The target is a blue (type 1) copper domain-containing protein from Alphaproteobacteria.

Target sequence: MLQRYYIKDRISEELQVEMLEMSYSPEILYSEVGDKIIWPKSKGHNVEFIAGPTGFSPPKRSKMNKQFDVVLDIPGVYYYWCTPHKGTGMIGLIVVGKDISNKNEISNAKAVGKSKKKLAGLIEKLND

Starting minibinder sequence: MSEDAREYLEDFQEFQGEPPIDPREMSLEELREERDDLADYIPKLERKLERARRAGDDPDAEEDLIIVLFQLKYMFRQVEEELERRESQ

Here is the predicted structure of the unmutated complex.
């Protein structure tokens, strides 16, 4: 008797990250390859990717006050901030495919002002 | 001055010297849109800062507003200077 193993195909999802006054919510988003990640428009905020896994080409800095969408096709940790709010710690991480193998490279990425301590804290949370 | 306060001041000074955007990589349409958005938003945050100072009960929120306004005004100057440069050519 041949037993056939079915690997359930995952349906790509749309995930949202809110841009609050001085933070993203969630600050760490867990997604899978093929998911669409959406930042609904929020006054005074944008999305600027700073670092990601090898082979990632960061998109152009998103326009302030506009919705931004992305699909991240390379597994790994991605790091972004709000351009005008980066100094107050308004940063976020995205983990694609449960792959944290590049977290140490992300922990050494550019950070300014209050985002330095915030980035270290978010990276530490990835081990939970 | 404590070591923690000295480290923060050094980071803040370095941060203030770094340009937040590169307007030469923006299209003319993008530059004009950014200018208009900043011109609308900056006064709203200045009023929020004034209210925070008047209340006087949240120095961290006041500091955050000062940091953001510095960045927004720096971005606004960068955009205005690039628009002027292109219009003078």
């Amino acid at each position: 008797m041949l037993q056939r193993y079915y690997i359930k195909d995952r349906i790509s999802e749309e995930l949202q990250v809110e841009m609050l006054e001085m933070s993203y919510s969630p600050e760490i988003l867990y997604s899978e390859v093929g998911d669409k990640i959406i930042w609904p428009k929020s006054k005074g905020h944008n999305v600027e990717f700073i670092a990601g896994p090898t082979g990632f080409s960061p998109p152009k800095r998103s326009k302030m006050n506009k919705q931004f969408d992305v699909v991240l096709d390379i597994p790994g940790v991605y790091y972004y901030w709000c351009t005008p709010h980066k100094g107050t710690g308004m940063i976020g991480l995205i983990v694609v495919g449960k792959d944290i193998s590049n977290k140490n490279e992300i922990s050494n990425a550019k950070a300014v002002g209050k985002s330095k301590k915030k980035l270290a804290g978010l990276i530490e949370k990835l081990n939970d | 001055m404590s070591e923690d306060a000295r480290e923060y001041l050094e980071d803040f000074q370095e941060f203030q010297g770094e340009p937040p955007i590169d307007p030469r990589e923006m299209s003319l349409e993008e530059l004009r849109e950014e200018r208009d958005d900043l011109a609308d938003y900056i006064p709203k945050l200045e009023r929020k800062l004034e209210r925070a100072r008047r209340a006087g009960d949240d120095p961290d929120a006041e500091e955050d507003l000062i940091i953001v306004l510095f960045q927004l005004k720096y971005m606004f100057r960068q955009v205005e200077e690039e628009l002027e440069r292109r219009e003078s050519q």

All structures and binding outcomes here are computed, not measured.

What happens with the edits I21M, L38E, E63N and L72I? The binder's Ile21, Leu38 and Leu72 rest against the target's Arg61, Met64 and Pro84 respectively, while its Glu63 forms a salt bridge with target Lys114. Predicted affinity falls sharply. Met21 and Ile72 keep those partners, but Glu38 and Asn63 lose theirs, which may explain the drop.

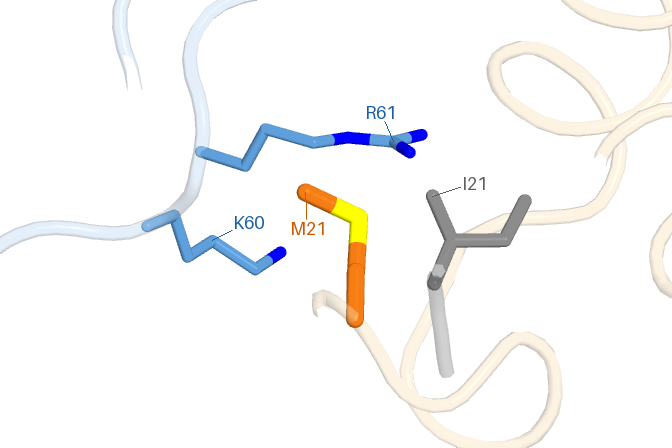
I21M beside target Lys60 and Arg61, with the old binder overlaid on the new pose, the old side chain gray, the new one orange and target residues blue. Dashes in these pictures mark polar contacts in a single prediction; the text goes by what most predictions agree on, which may be fewer bonds.

How about D37Y, Y41T and M75Y? Binder Asp37 grazes target Met64 and Asn65, Tyr41 lies against target Lys43 and Gly44, and Met75 against target Thr83 and Pro84. The candidate is predicted to impair binding severely. It has no reliable bound pose, so contacts cannot tell us why.

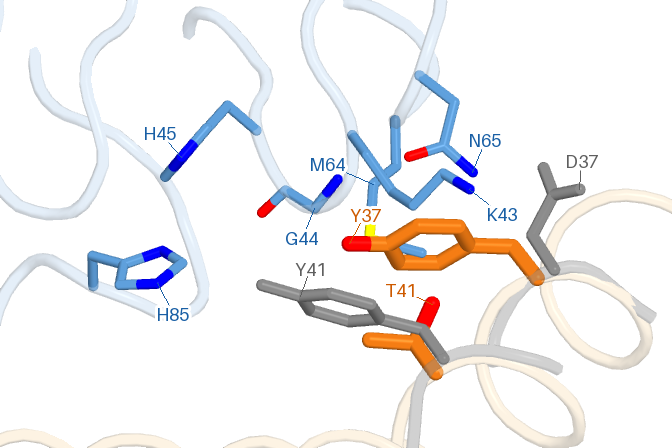
D37Y and Y41T overlaid on the earlier pose, near target Lys43, Gly44, Met64 and Asn65.

What do Y41F, K48E and E63I do? Besides changing binder Tyr41 next to target Lys43 and Gly44, they replace Lys48 and Glu63, which pair with target Glu21 and Lys114. Predicted affinity plunges, and the binder's placement becomes uncertain. Removing two salt bridges and setting an acid near target Glu21 are plausible causes.

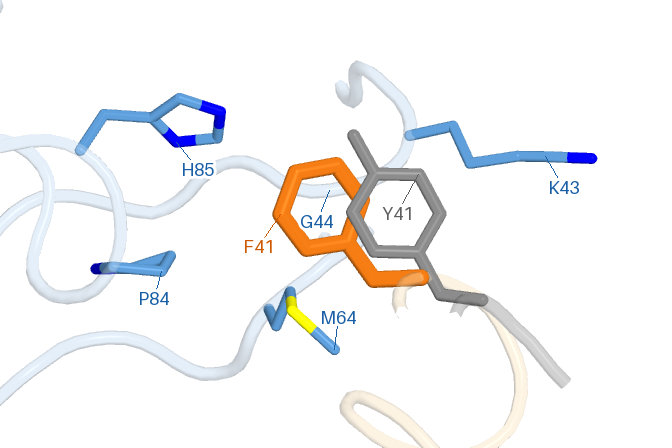
Y41F overlaid on the earlier pose, near target Lys43, Gly44 and His85.

What would you expect from E25Q, E30R, D37R and D64A? Binder Glu25 brushes target Lys60, Glu30 pairs with that lysine, and Asp37 skims target Met64 and Asn65. Binder Asp64 sits against target Met22 and Thr88 and bridges to Lys114. Predicted affinity falls steeply, with no dependable pose. Losing four acids probably suits this lysine-rich surface poorly.

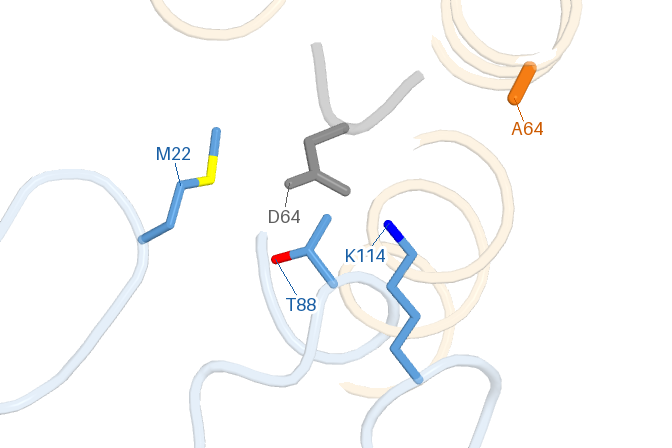
D64A overlaid on the earlier pose, with target Met22, Thr88 and Lys114.

And I21V, E30P and L38F, at binder positions that meet the target's Arg61, Lys60 and Met64 respectively? Together they are predicted to impair binding greatly. Val21 loses steady contact, Pro30 forms no salt bridge, and Phe38 only grazes target Met64. Proline may also disturb the binder's second helix.

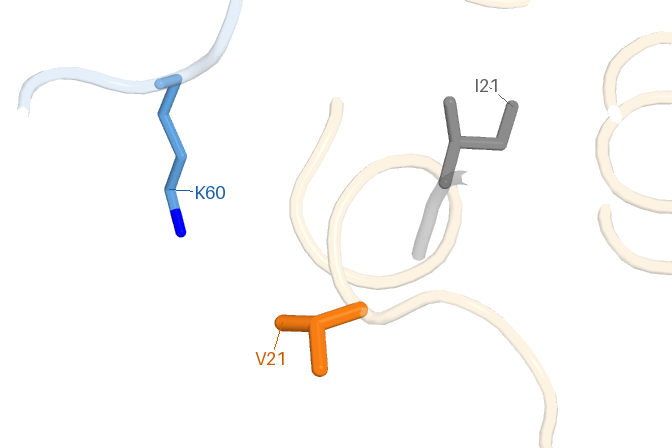
I21V near target Lys60, with the old binder overlaid on the new pose.

Where do E18R, P20A and D64F lead? In the binder's loop, Glu18 pairs with target Lys110 and Pro20 skims target Thr83 and Lys86; in its third helix, Asp64 meets target Met22, Thr88 and Lys114. The result is a large fall in predicted affinity and no trustworthy pose. Two target lysines lose their acidic partners, a likely contributor.

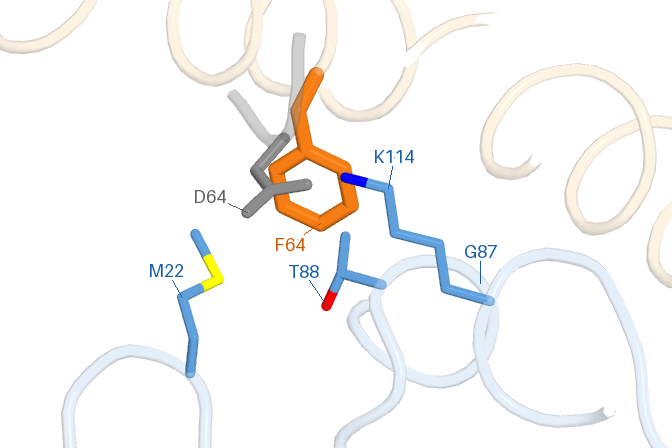
D64F overlaid on the earlier pose, among target Met22, Gly87, Thr88 and Lys114.

What about A61R alone, at a third-helix alanine with no steady target contact? Predicted affinity rises. The binder's new Arg61 forms a salt bridge with target Glu21, suggesting that positive charge helps where it reaches an acid. This candidate replaces the starting sequence as the best design so far.

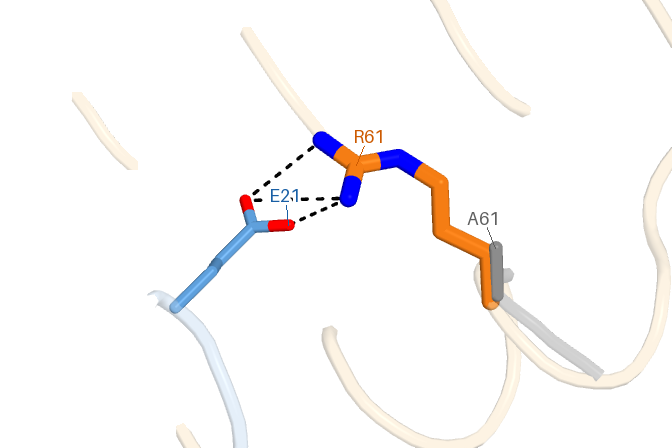
Binder edit A61R with target Glu21.

How do E18K, E33R and E34R fare on that background? Binder Glu18 pairs with target Lys110, Glu33 with target Lys63 and Lys66, and Glu34 with target Arg61. The edits are predicted to impair binding heavily, and no reliable pose emerges. Each presumably turns attraction into repulsion.

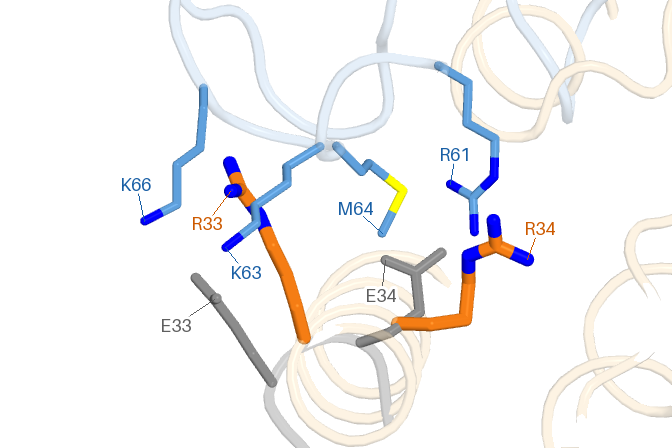
E33R and E34R overlaid on the earlier pose, near target Arg61, Lys63, Met64 and Lys66.

What does D37A do, where binder Asp37 lightly touches target Met64 and Asn65? Predicted affinity is about unchanged, and the edit is not kept. Alanine skims the same residues, though binder Glu33 loses its bridge to target Lys66. The aspartate apparently contributes little.

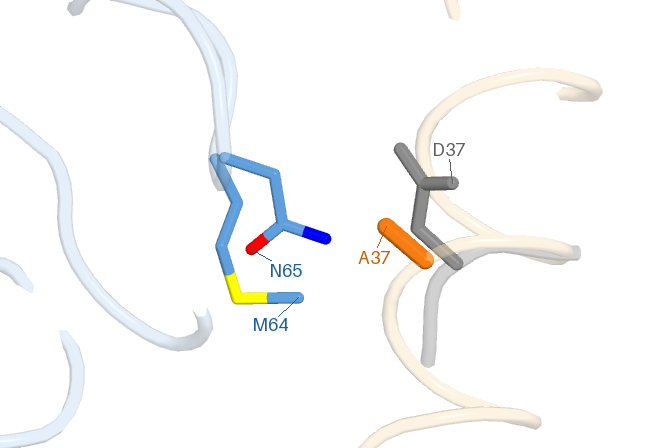
D37A beside target Met64 and Asn65.

What follows from F15H, P20L, K44L and V68L? Binder Phe15 touches target Val112, Pro20 grazes target Thr83 and Lys86, Lys44 lies against the like-charged target Lys43, and Val68 against target Met22 and His85. Predicted affinity falls a long way. All three leucines find contacts, but His15 has none, and Leu68 trades target Met22 for Pro84. Binder Glu34 and Leu38 also lose their partners, so the added bulk may shift the fit.

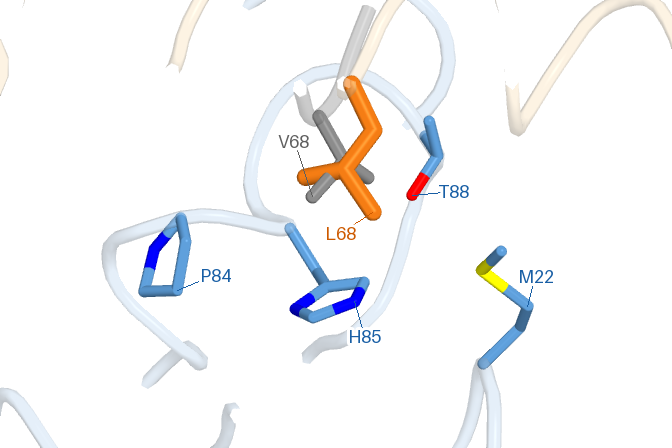
V68L among target Met22, Pro84, His85 and Thr88.

How would you judge Y8F, E33Q and L65D? Binder Tyr8 and Leu65 just reach target Gly87 and Met22 respectively, while Glu33 pairs with target Lys63 and Lys66. This candidate is predicted to impair binding severely, leaving its pose unresolved. Neutralizing Glu33 and placing a charge beside a hydrophobic methionine could both be costly.

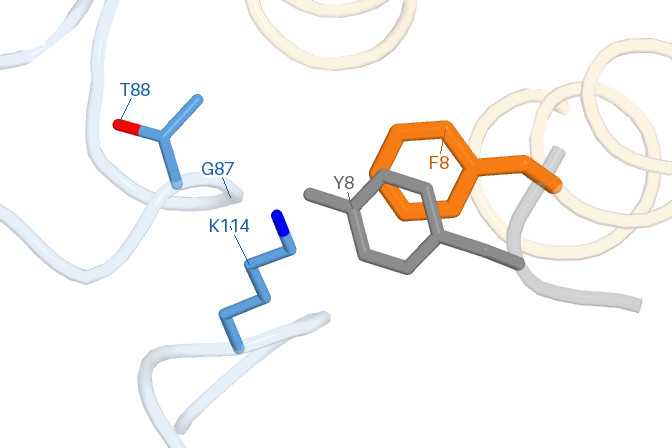
Y8F near target Gly87, Thr88 and Lys114.

What if Y8F comes with F15E, M26E and Y41E? Binder Tyr8 and Met26 brush target Gly87 and Arg61 respectively, Phe15 rests on target Val112, and Tyr41 on target Lys43 and Gly44. The combination is predicted to improve binding, and all four edits join the best design so far. Glu15 keeps target Val112, hydrogen-bonds to the Gly113 backbone and pairs with Lys116. Glu26 bridges to target Arg61 and Lys63, Glu41 retains target Gly44, and Phe8 grazes target Gly87 and Gly113. The new charge pairs probably help, though no edit is isolated.

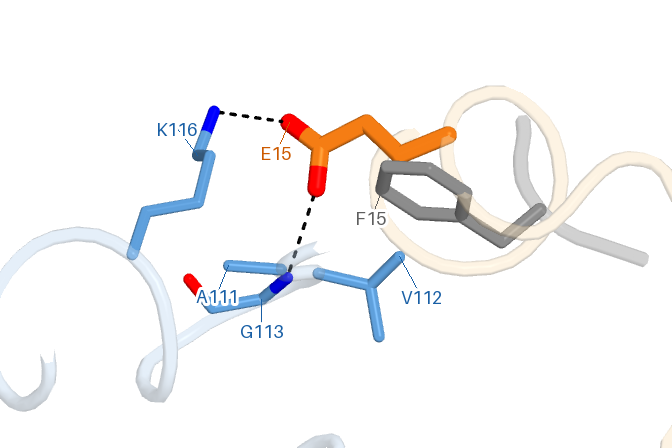
F15E with target Ala111, Val112, Gly113 and Lys116.

What comes of F12H, E26K and D40K? Binder Phe12 now lies on target Gly87 and Val112, Glu26 pairs with target Arg61 and Lys63, and Asp40 with target Lys43. Predicted affinity falls. His12 and Lys40 hold no steady contact, and Lys26 sits near the like charge of target Arg61. Lost packing and lost attraction may both matter.

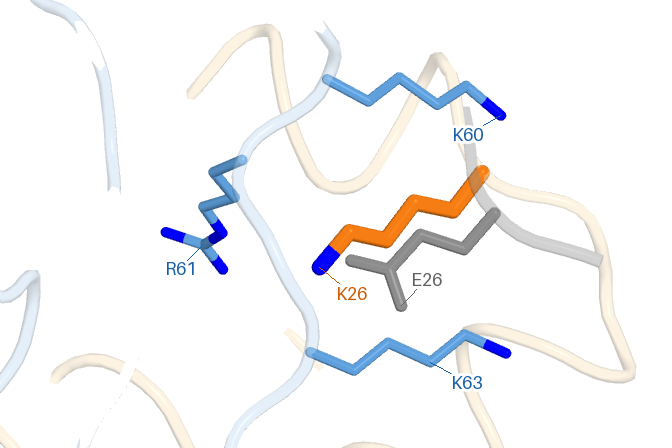
E26K near target Lys60, Arg61 and Lys63.

Which way do Q16D, E41Y and E63D take us? Binder Gln16 hydrogen-bonds to target Lys86 and, through its backbone, Lys110; Glu41 touches target Gly44; Glu63 pairs with target Lys114. The set is predicted to impair binding. Tyr41 regains target Lys43, but neither aspartate keeps a steady contact. At binder position 63, reach seems to matter as well as charge.

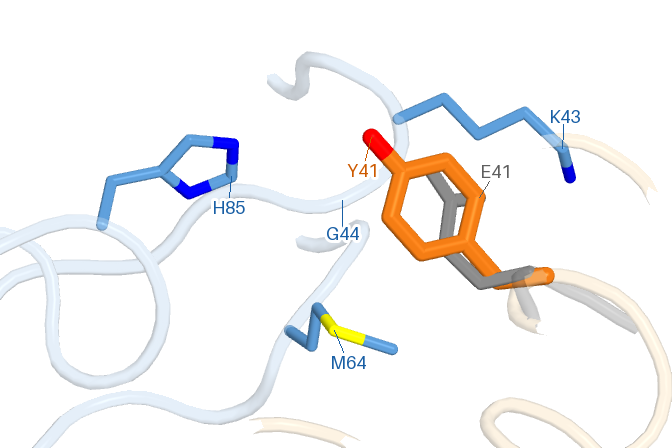
E41Y with target Lys43, Gly44, Met64 and His85.

What about V68M alone, where the binder's valine nestles against target Met22 and His85? Predicted affinity drops sharply. Methionine keeps both partners, while binder Met75 loses target Thr83 and some packing appears elsewhere. These contacts do not readily explain so large a loss; perhaps the site needs valine's compact shape.

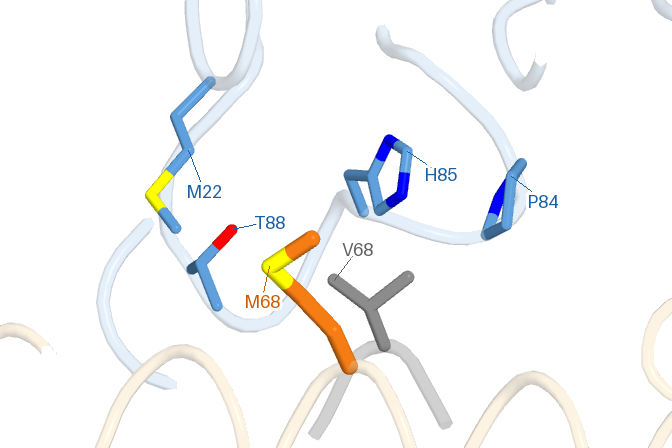
V68M among target Met22, Pro84, His85 and Thr88.

How do D4P, I67L and Q71M turn out? Binder Asp4, early in the first helix, has no steady contact; in the third helix, Ile67 touches target Gly87 and Thr88, and Gln71 target Pro84. Predicted affinity rises, making this the best design so far. Pro4 settles against target Gly113 and Lys114, Leu67 keeps target Thr88, and Met71 keeps target Pro84. Binder Phe8 also gains packing against target Val112 and Gly113. Better nonpolar contact is a reasonable explanation, but the credit cannot be divided.

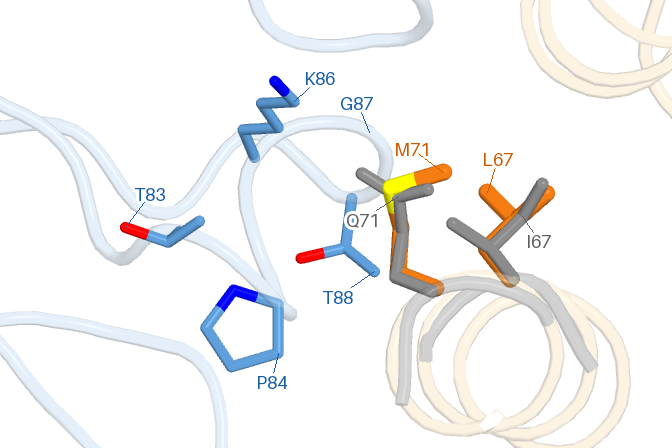
I67L and Q71M near target Thr83, Pro84, Gly87 and Thr88.

What does E26R do by itself, replacing the binder's loop partner for target Arg61 and Lys63? It is predicted to impair binding. Arg26 hydrogen-bonds to the backbone of target Arg61, but loses both salt bridges and brings like charges together. The hydrogen bond apparently cannot compensate.

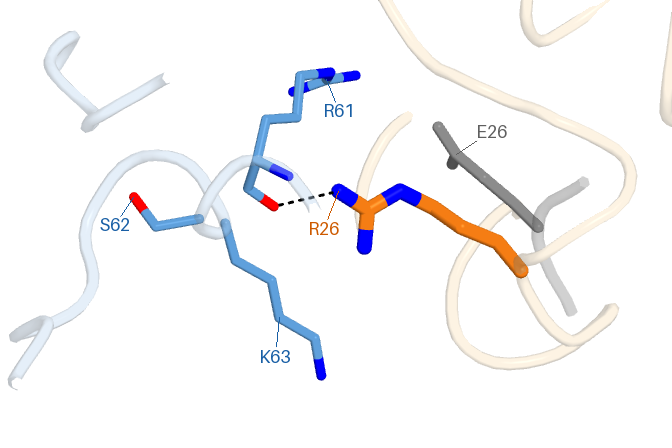
E26R beside target Arg61, Ser62 and Lys63.

And what of F8N, I21A, E33P and E41Q? Binder Phe8 covers target Gly87, Val112 and Gly113, while Ile21, Glu33 and Glu41 meet target Arg61, Lys66 and Gly44 respectively. Predicted affinity falls steeply. Gln41 adds contact with target Lys43, but Asn8 and Pro33 disengage, Ala21 only brushes its partner, and binder Pro4 loses its contacts. A loosened first helix and a proline within the second may share the blame.

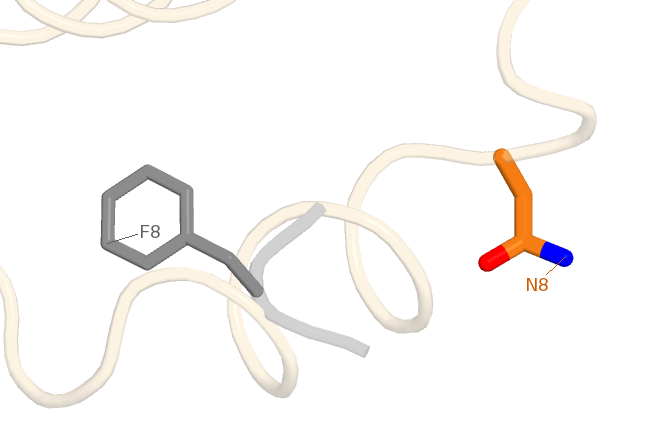
F8N with the old binder overlaid on the new pose and no target residue close enough to draw.

The best design overall carries D4P, Y8F, F15E, M26E, Y41E, A61R, I67L and Q71M, and is predicted to bind far better than the start, with a confidently modelled interface.

Final sequence: MSEPAREFLEDFQEEQGEPPIDPREESLEELREERDDLADEIPKLERKLERARRAGDDPDREEDLILVLFMLKYMFRQVEEELERRESQ

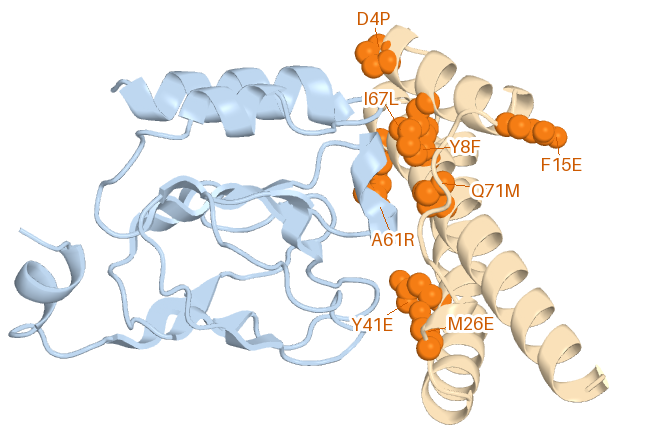
The final complex, with the target pale blue, the binder pale orange and side chains that differ from the start as orange spheres.

So what does this target want? The predictions favor acids facing its many basic residues: binder Glu18 at target Lys110; binder Glu26, Glu30, Glu33 and Glu34 along target Lys60, Arg61, Lys63 and Lys66; binder Asp40 at target Lys43; and binder Glu63 and Asp64 at target Lys114. Positive charge is favored opposite target Glu21, where binder Lys48 and Arg61 sit.

They also favor fitted nonpolar side chains. The binder's Pro4 and Phe8 cover the target around Gly113, its Ile21 and Leu38 meet target Arg61 and Met64, and its Leu67 meets target Thr88. Binder Met71, Leu72 and Met75 gather around target Pro84, with a compact Val68 against target Met22 and His85.

Single edits argue most directly against arginine at binder position 26 and methionine at 68. Less directly, grouped edits argue against removing or reversing salt-bridging acids, shortening Glu63, making the packing residues polar, and putting proline in the second helix.